# Shaping a minibinder against a thiol-disulfide oxidoreductase

Target, a thiol-disulfide oxidoreductase from unclassified Bdellovibrionales (possibly a single domain): MDKLTILYDGKCFMCENRVRHFLKLDKANVLTGQDYTQAEFDVSVYHLKMSDVDKYMHSIDSQGNVYQGIDTFIEIFKRIPKYKTLSRLLKLPLIKTIAQGFYHILAVYIRPRLPKRNCSKNVCQ

Starting minibinder, 76 residues: SPALERAIKQLLIPMLAPLQAFKLYKEAGASIEEVEAYFMKMFAKMDEEDDFDFDEYMKDPDAYFAKKKAEKAAAQ

Computed backbone of the complex, before any changes:
Amino acid sequence: MDKLTILYDGKCFMCENRVRHFLKLDKANVLTGQDYTQAEFDVSVYHLKMSDVDKYMHSIDSQGNVYQGIDTFIEIFKRIPKYKTLSRLLKLPLIKTIAQGFYHILAVYIRPRLPKRNCSKNVCQ
Amino acid sequence: SPALERAIKQLLIPMLAPLQAFKLYKEAGASIEEVEAYFMKMFAKMDEEDDFDFDEYMKDPDAYFAKKKAEKAAAQ
Repeated sequence: MDKLTILYDGKCFMCENRVRHFLKLDKANVLTGQDYTQAEFDVSVYHLKMSDVDKYMHSIDSQGNVYQGIDTFIEIFKRIPKYKTLSRLLKLPLIKTIAQGFYHILAVYIRPRLPKRNCSKNVCQ
Repeated sequence: SPALERAIKQLLIPMLAPLQAFKLYKEAGASIEEVEAYFMKMFAKMDEEDDFDFDEYMKDPDAYFAKKKAEKAAAQ
């Protein structure tokens, strides 16, 4: 499996926790997390807008393909043996559509109404 | 199928976590620190079947994997 870079919100404790969980399970070391809230991060390197990156979770593979939302989770799960069956289920059109709809509701309506950490010290390191 | 049920739970719980956070924060009046503590405890329970030590990993990832390789070799 080729490498995958996951762009995540380090100020969102749930988002960071789940990315840390995926990195913990990545025995082949093909996943990398990039906190896009870091001052040195430049989103334009990936030809993305910060508004899009903050809305849905994005990932980039070693060939420069960009994934977002449910597609990011499918790409992550393909690389983790524990979740490989789940990635196959999410590829089914009906299941993917339902999961995308649910993810959209959480990402657009629920997550923005939750507070973020006041400073990155509590999550950053 | 127990494997499928486990896979569904691993997807479902993280997807429902934002709803639980919203309920605790907005409806129950919990502070952000209380909500974070709740989820860290819940996810630790969820992940405890794994022998992976996240805190040790974050201190020095290269040292952690070198230690695990040595432990695996010694067990043979």

The site was largely helical. Binder helix 1 lay along the target's Met14, Leu86, Phe102, Leu106 and Ile110, while helix 2 crossed its Phe13, Asn17, Arg18 and His21. Both reached the target loop spanning Leu114 to Arg117. All structures here were modelled, so every effect on binding is a prediction rather than a measurement.

## The end of helix 2 and its neighbors

D47S lowered predicted affinity, and the starting design remained the parent sequence. Binder Asp47 had formed a salt bridge with target Arg18 and a hydrogen bond to His21. With a short, neutral serine, the candidate could not be placed reliably, suggesting that those polar contacts helped to anchor it.

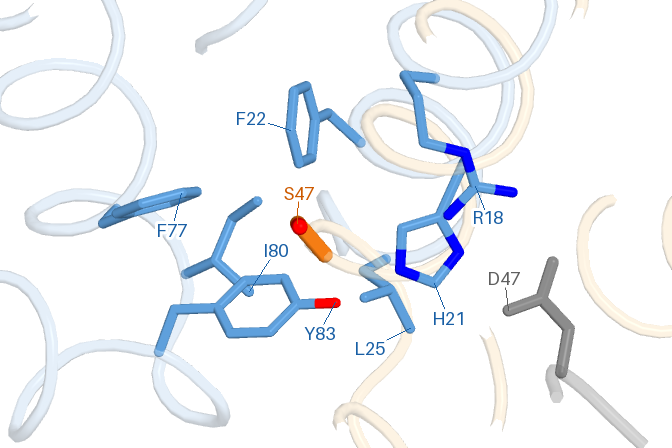
D47S, overlaid on the parent's pose near target Arg18 and His21, with the old side chain gray, the new one orange and target residues blue. Only one of the repeated predictions is pictured each time, with dashes for its possible hydrogen bonds; the text follows the consensus of the predictions, so the two can differ.

A44E raised predicted affinity and was carried forward. Neither alanine nor glutamate at this helix 2 position held a lasting contact with the target. A backbone hydrogen bond appeared between binder Met46 and target Lys82, so the benefit may have been indirect.

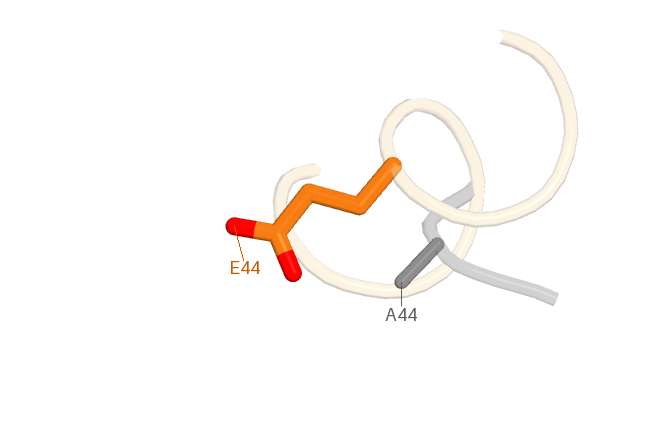
A44E, with no target residue close enough to be drawn.

P14Y + F22Y + D47E strengthened the modelled interaction and became the parent sequence. Like the proline before it, binder Tyr14 nestled among target Arg18, Phe22, Phe77 and Tyr83, but it traded a backbone hydrogen bond to Arg18 for a hydrogen bond to Tyr83. Binder Tyr22 kept target Arg113 and lost Ile110, while Glu47 added a salt bridge to target Lys24. This candidate alone could not apportion the credit.

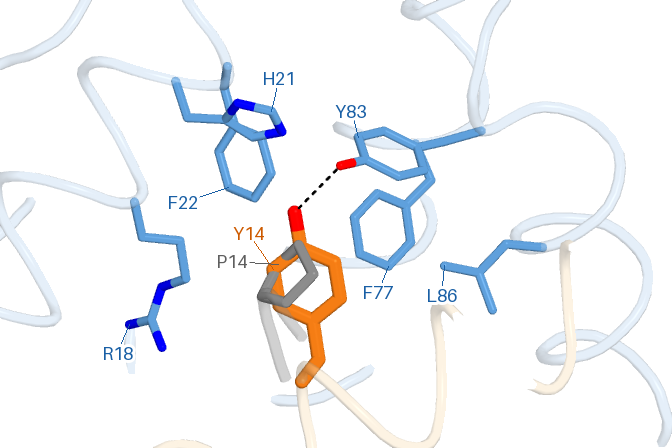
P14Y among target Arg18, Phe22, Phe77 and Tyr83.

The reversion E47D was predicted to bind much more weakly and was dropped. The binder's aspartate lost target His21 and Lys24, making only a backbone hydrogen bond to Lys82. Since the charge was unchanged, glutamate's extra methylene probably supplied the reach needed in this parent.

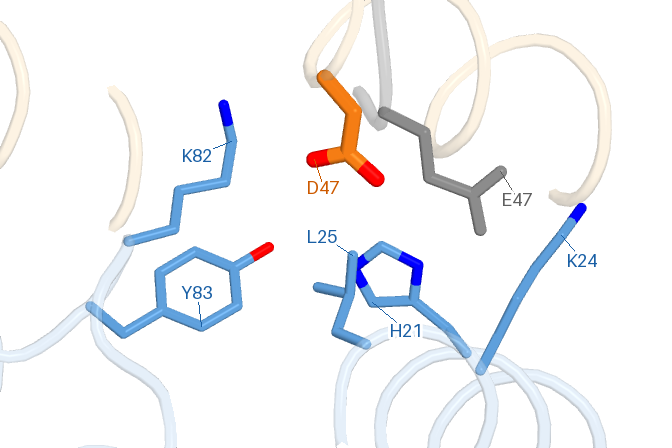
E47D near target His21, Lys24 and Lys82.

## The hydrophobic center and the Pro115 loop

With M15D + F39W + F43H, predicted affinity fell sharply, and the candidate was discarded. Binder Met15 had covered target Phe102, Phe39 had met Met14, and Phe43 had lain across Asn17, Arg18 and His21. No dependable binding arrangement remained. A buried charge, a bulkier ring or a more polar ring could each have been responsible.

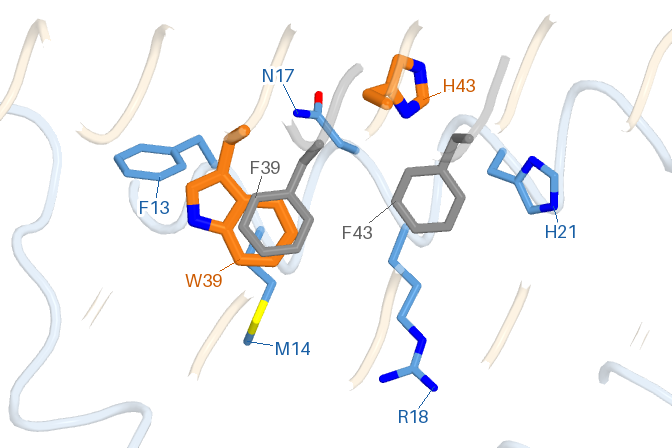
F43H and F39W beside target Phe13, Met14, Asn17, Arg18 and His21.

I32K greatly increased predicted affinity and was adopted into the parent sequence. On helix 2, lysine preserved isoleucine's contacts with target Phe13 and Pro115 and added a hydrogen bond to the Lys116 backbone. Its hydrocarbon stem and amino tip apparently suited a spot where a nonpolar surface adjoined exposed backbone.

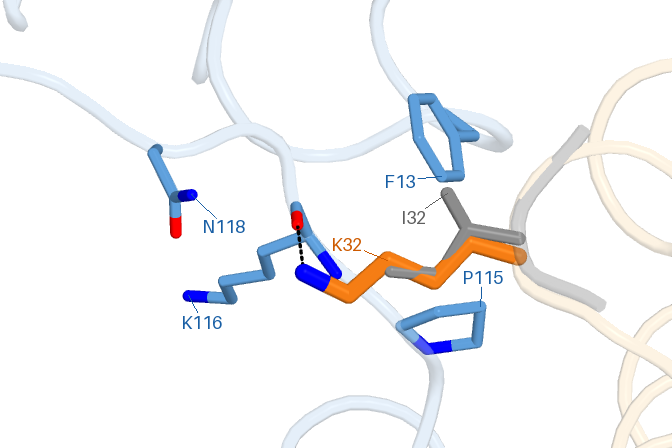
I32K beside target Phe13, Pro115 and Lys116.

I8Y + Y22F + K32R was computed to be strongly unfavorable and was not kept. Binder position 8 still only grazed target Leu89, and the phenylalanine at 22 added target Leu114. Binder Arg32 gave up target Phe13 and Lys116, bonding to the Gln125 backbone and approaching the like-charged Arg117. Repulsion was plausible, though the mutations were not separated.

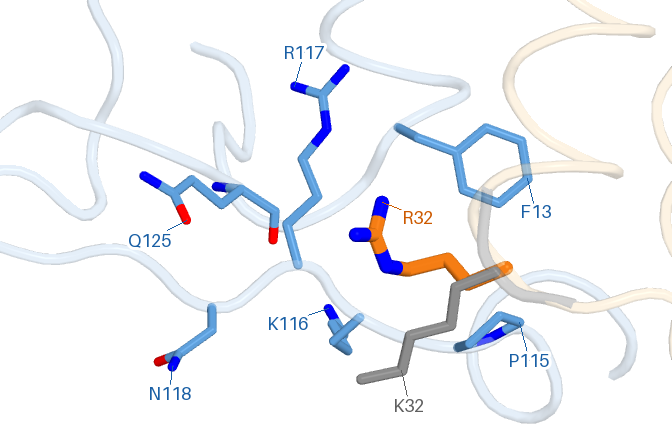
K32R near target Phe13, Pro115, Arg117 and Gln125.

## The middle of helix 1 and flanking contacts

P18I + Y22L + E47N made the modelled interaction far weaker, leaving the parent sequence in place. Binder Ile18 left target Met14 for Phe102 and Ile105, Leu22 lost target Arg113, and neutral Asn47 lacked the salt bridge to target Lys24. The binder also shifted, pulling its Tyr14 away from target Phe22 and Phe77 and breaking the bond to Tyr83.

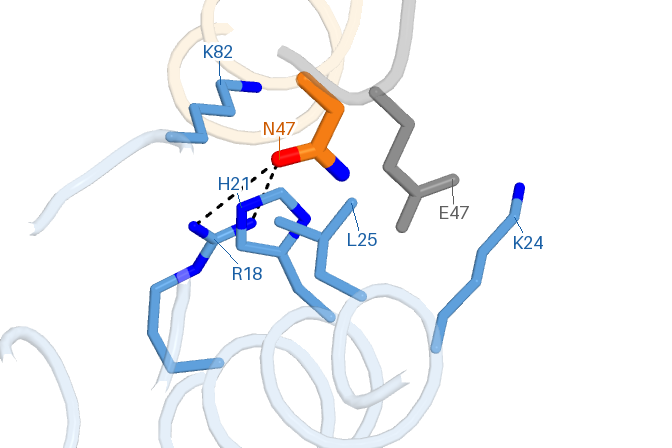
E47N near target Arg18, His21 and Lys24.

L19V + A21M + K32R also decreased predicted affinity steeply and was set aside. The binder's smaller Val19 merely brushed target Leu106 and Ile110, although Met21 gained Met14 and Leu114. Binder Arg32 again lost target Phe13 and Lys116 and sat near Arg117. Its recurrence made arginine a suspect without isolating its effect.

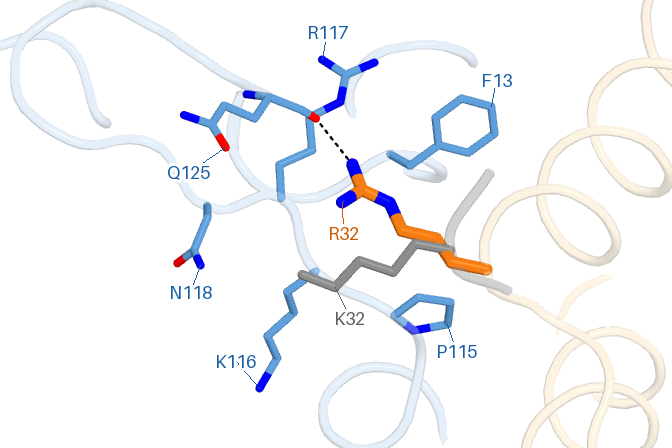
K32R beside target Pro115, Lys116 and Arg117.

A17L left predicted affinity essentially unchanged and was not retained. Leucine reached target Met14, where alanine had made no stable contact, but binder Lys32 lost target Phe13 and binder Met46 lost Tyr83. Gains and losses may have cancelled.

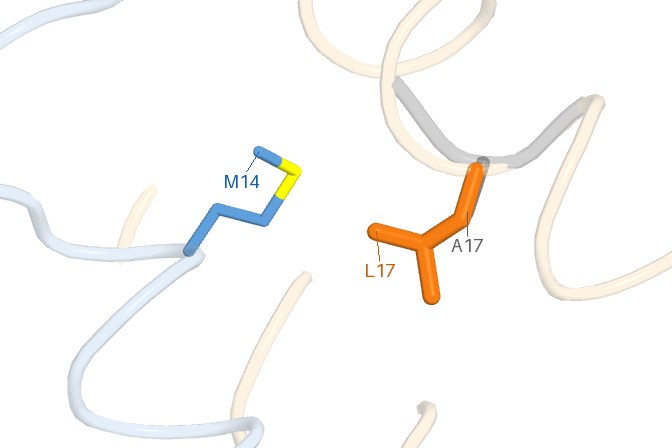
A17L next to target Met14.

L19I was computed to be about neutral, so leucine stayed. The binder's isoleucine kept target Leu106 and exchanged Ile110 for Phe102. This nonpolar patch seemed to accept either shape of an equally large side chain.

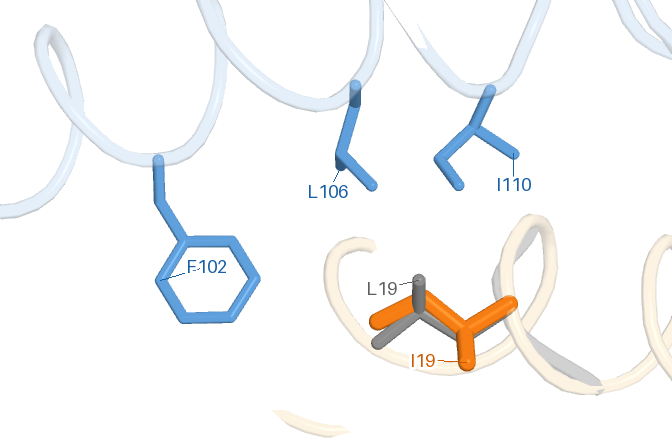
L19I facing target Phe102, Leu106 and Ile110.

## The aromatic pocket and the loop edge

Y14V gave much lower predicted affinity and was rejected. Binder Val14 still touched target Arg18, Phe22 and Phe77 and made a backbone hydrogen bond to Arg18, but it lost both packing and hydrogen bonding with Tyr83. The pocket evidently favored a large ring with a polar tip.

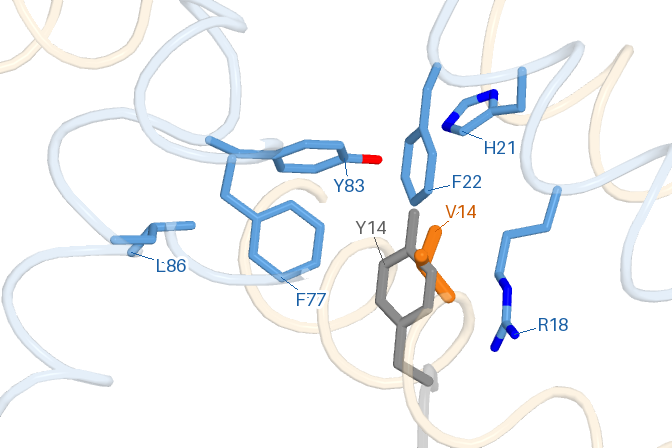
Y14V among target Arg18, Phe22, Phe77 and Tyr83.

K32Y was predicted to bind far more weakly, and lysine was retained. The binder's tyrosine lay against target Phe13, Pro115, Lys116 and Arg117, and hydrogen bonded to Arg117. Broader contact did not help. Like isoleucine and arginine, tyrosine lacked the bond to the Lys116 backbone, which may explain the preference for lysine.

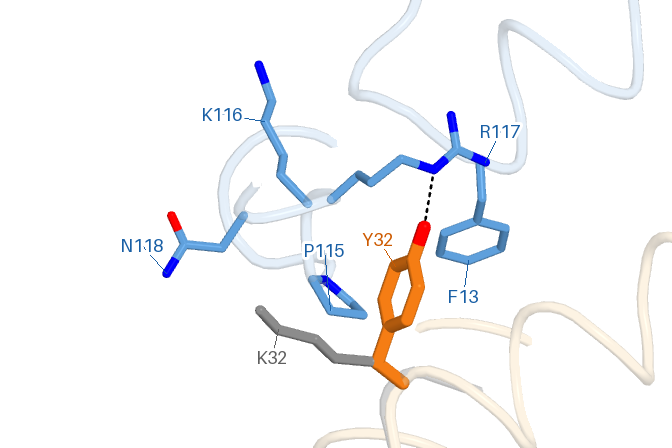
K32Y against target Phe13, Pro115, Lys116 and Arg117.

## Helix 1 from the Lys82 loop to Leu106

Q10E substantially weakened the modelled interaction and went no further. Binder Gln10 had hydrogen bonded to the backbone of target Lys82. Glutamate instead formed a salt bridge with that lysine and a hydrogen bond to Tyr83, while binder Met15 lost target Ala99 and Pro18 lost Leu106. A carboxylate cannot donate a hydrogen bond as an amide does, and the swap may have unsettled the helix's position.

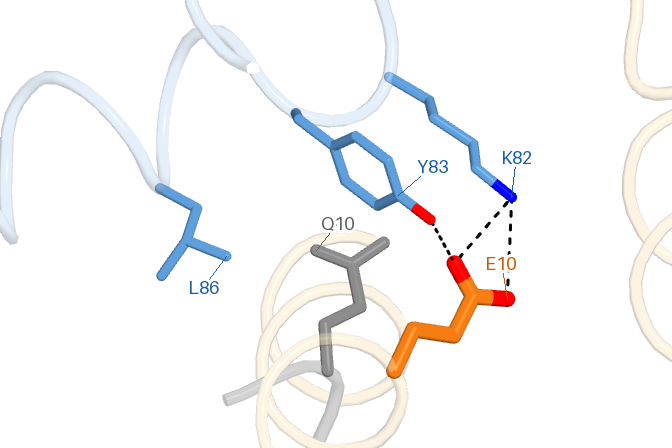
Q10E near target Lys82 and Tyr83.

A3H made no appreciable difference to predicted affinity and was not adopted. Alanine and histidine alike only skimmed target Thr85, consistent with a binder position at the rim of the interface.

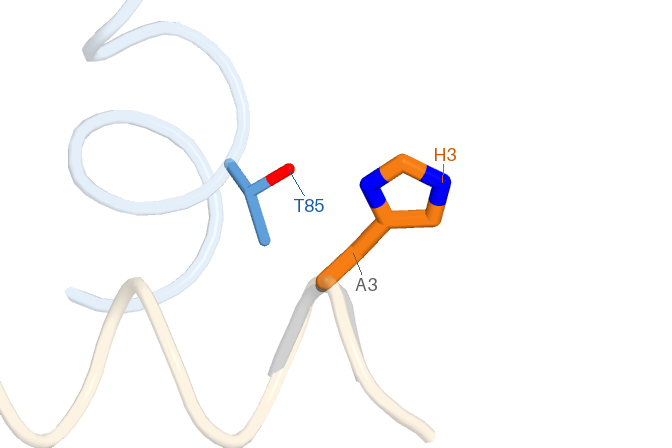
A3H near target Thr85.

For A7Y + Y14Q + E36Q, predicted affinity was lower, and the parent sequence stood. Binder Tyr7 left target Thr85 and Leu86 for Lys82. Gln14 kept the hydrogen bond to target Tyr83 but lost the ring's packing. Gln36 removed both an unfavorable approach to target Glu16 and a salt bridge to Arg117. The individual effects remained unresolved.

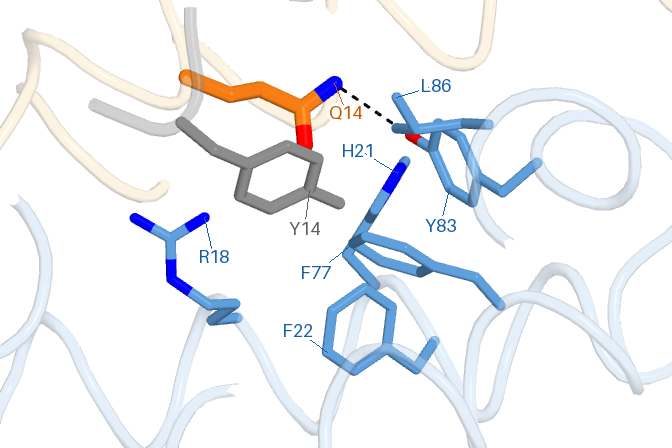
Y14Q among target Arg18, Phe22, Phe77 and Tyr83.

P18Y was computed to be highly unfavorable and was discarded. Binder Pro18 had fitted against target Met14 and Leu106, whereas the tyrosine candidate found no convincing placement. Together with the shift in the earlier Ile18 candidate, this suggested little room for a larger side chain.

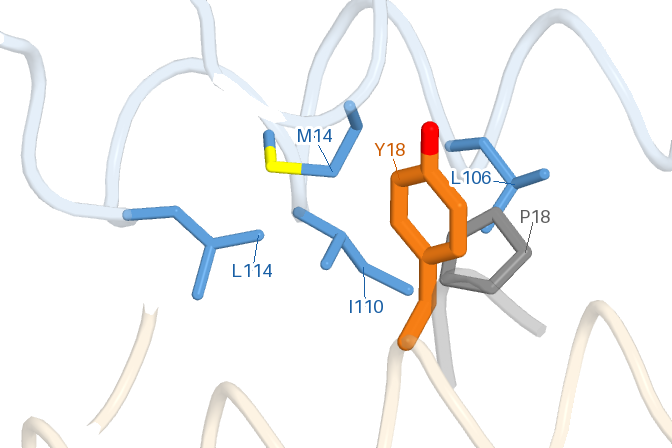
P18Y near target Met14, Leu106, Ile110 and Leu114.

L11N caused a large drop in predicted affinity, so leucine remained. Binder Leu11 had rested on target Leu86, and with asparagine the complex could not be modelled with confidence. Burying a polar amide against that hydrocarbon surface was probably costly.

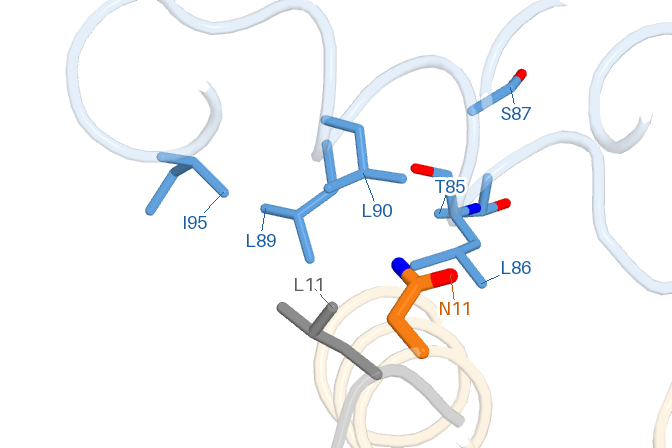
L11N, overlaid on the parent's pose near target Leu86, Leu89 and Leu90.

With A7D, the modelled interaction became much weaker, and the mutation was rejected. Binder Ala7 had tucked against target Thr85 and Leu86, but aspartate made only glancing contacts. Binder Gln10 also lost its bond to the target Lys82 backbone, and Leu19 lost Leu106 and Ile110. A charge in this snug spot may have displaced helix 1.

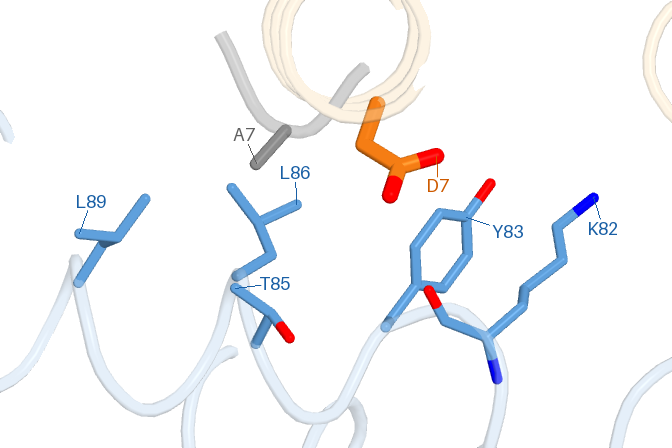
A7D near target Lys82, Tyr83, Thr85 and Leu86.

## The complete interface

The best design carried P14Y + F22Y + I32K + A44E + D47E. Its interface was modelled with confidence, and its predicted affinity was far higher than that of the starting design.

Final sequence: SPALERAIKQLLIYMLAPLQAYKLYKEAGASKEEVEAYFMKMFEKMEEEDDFDFDEYMKDPDAYFAKKKAEKAAAQ

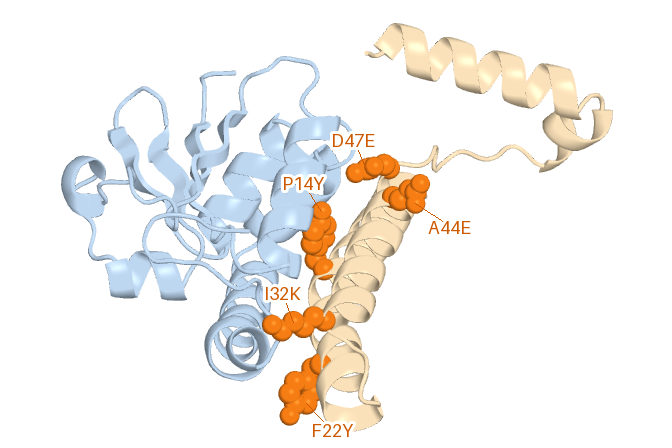
The final complex, with the target pale blue, the binder pale orange and side chains that differ from the start as orange spheres.

The predictions favored a closely fitted nonpolar face on binder helix 1: small Ala7 and hydrophobic Leu11 against target Leu86, compact Pro18 against Met14 and Leu106, and leucine or isoleucine at 19 against Leu106. Binder Met15, Phe39 and Phe43 extended this surface, although they were changed only together.

Polar contacts appeared to depend on precise geometry. The favored binder residues were Gln10 for the target Lys82 backbone, Tyr14 for the aromatic pocket and Tyr83, Lys32 for the Lys116 backbone, and Glu47 for His21 and Lys24. Binder Glu44 helped without direct contact, and positions 3 and 17 tolerated the substitutions tried.

The predictions argued against acids at binder positions 7 and 10, a polar residue at 11, bulk at 18, shorter side chains at 14 and 47, and tyrosine or, less certainly, arginine at 32. A new salt bridge or wider contact did not ensure higher predicted affinity when it came at the expense of these interactions.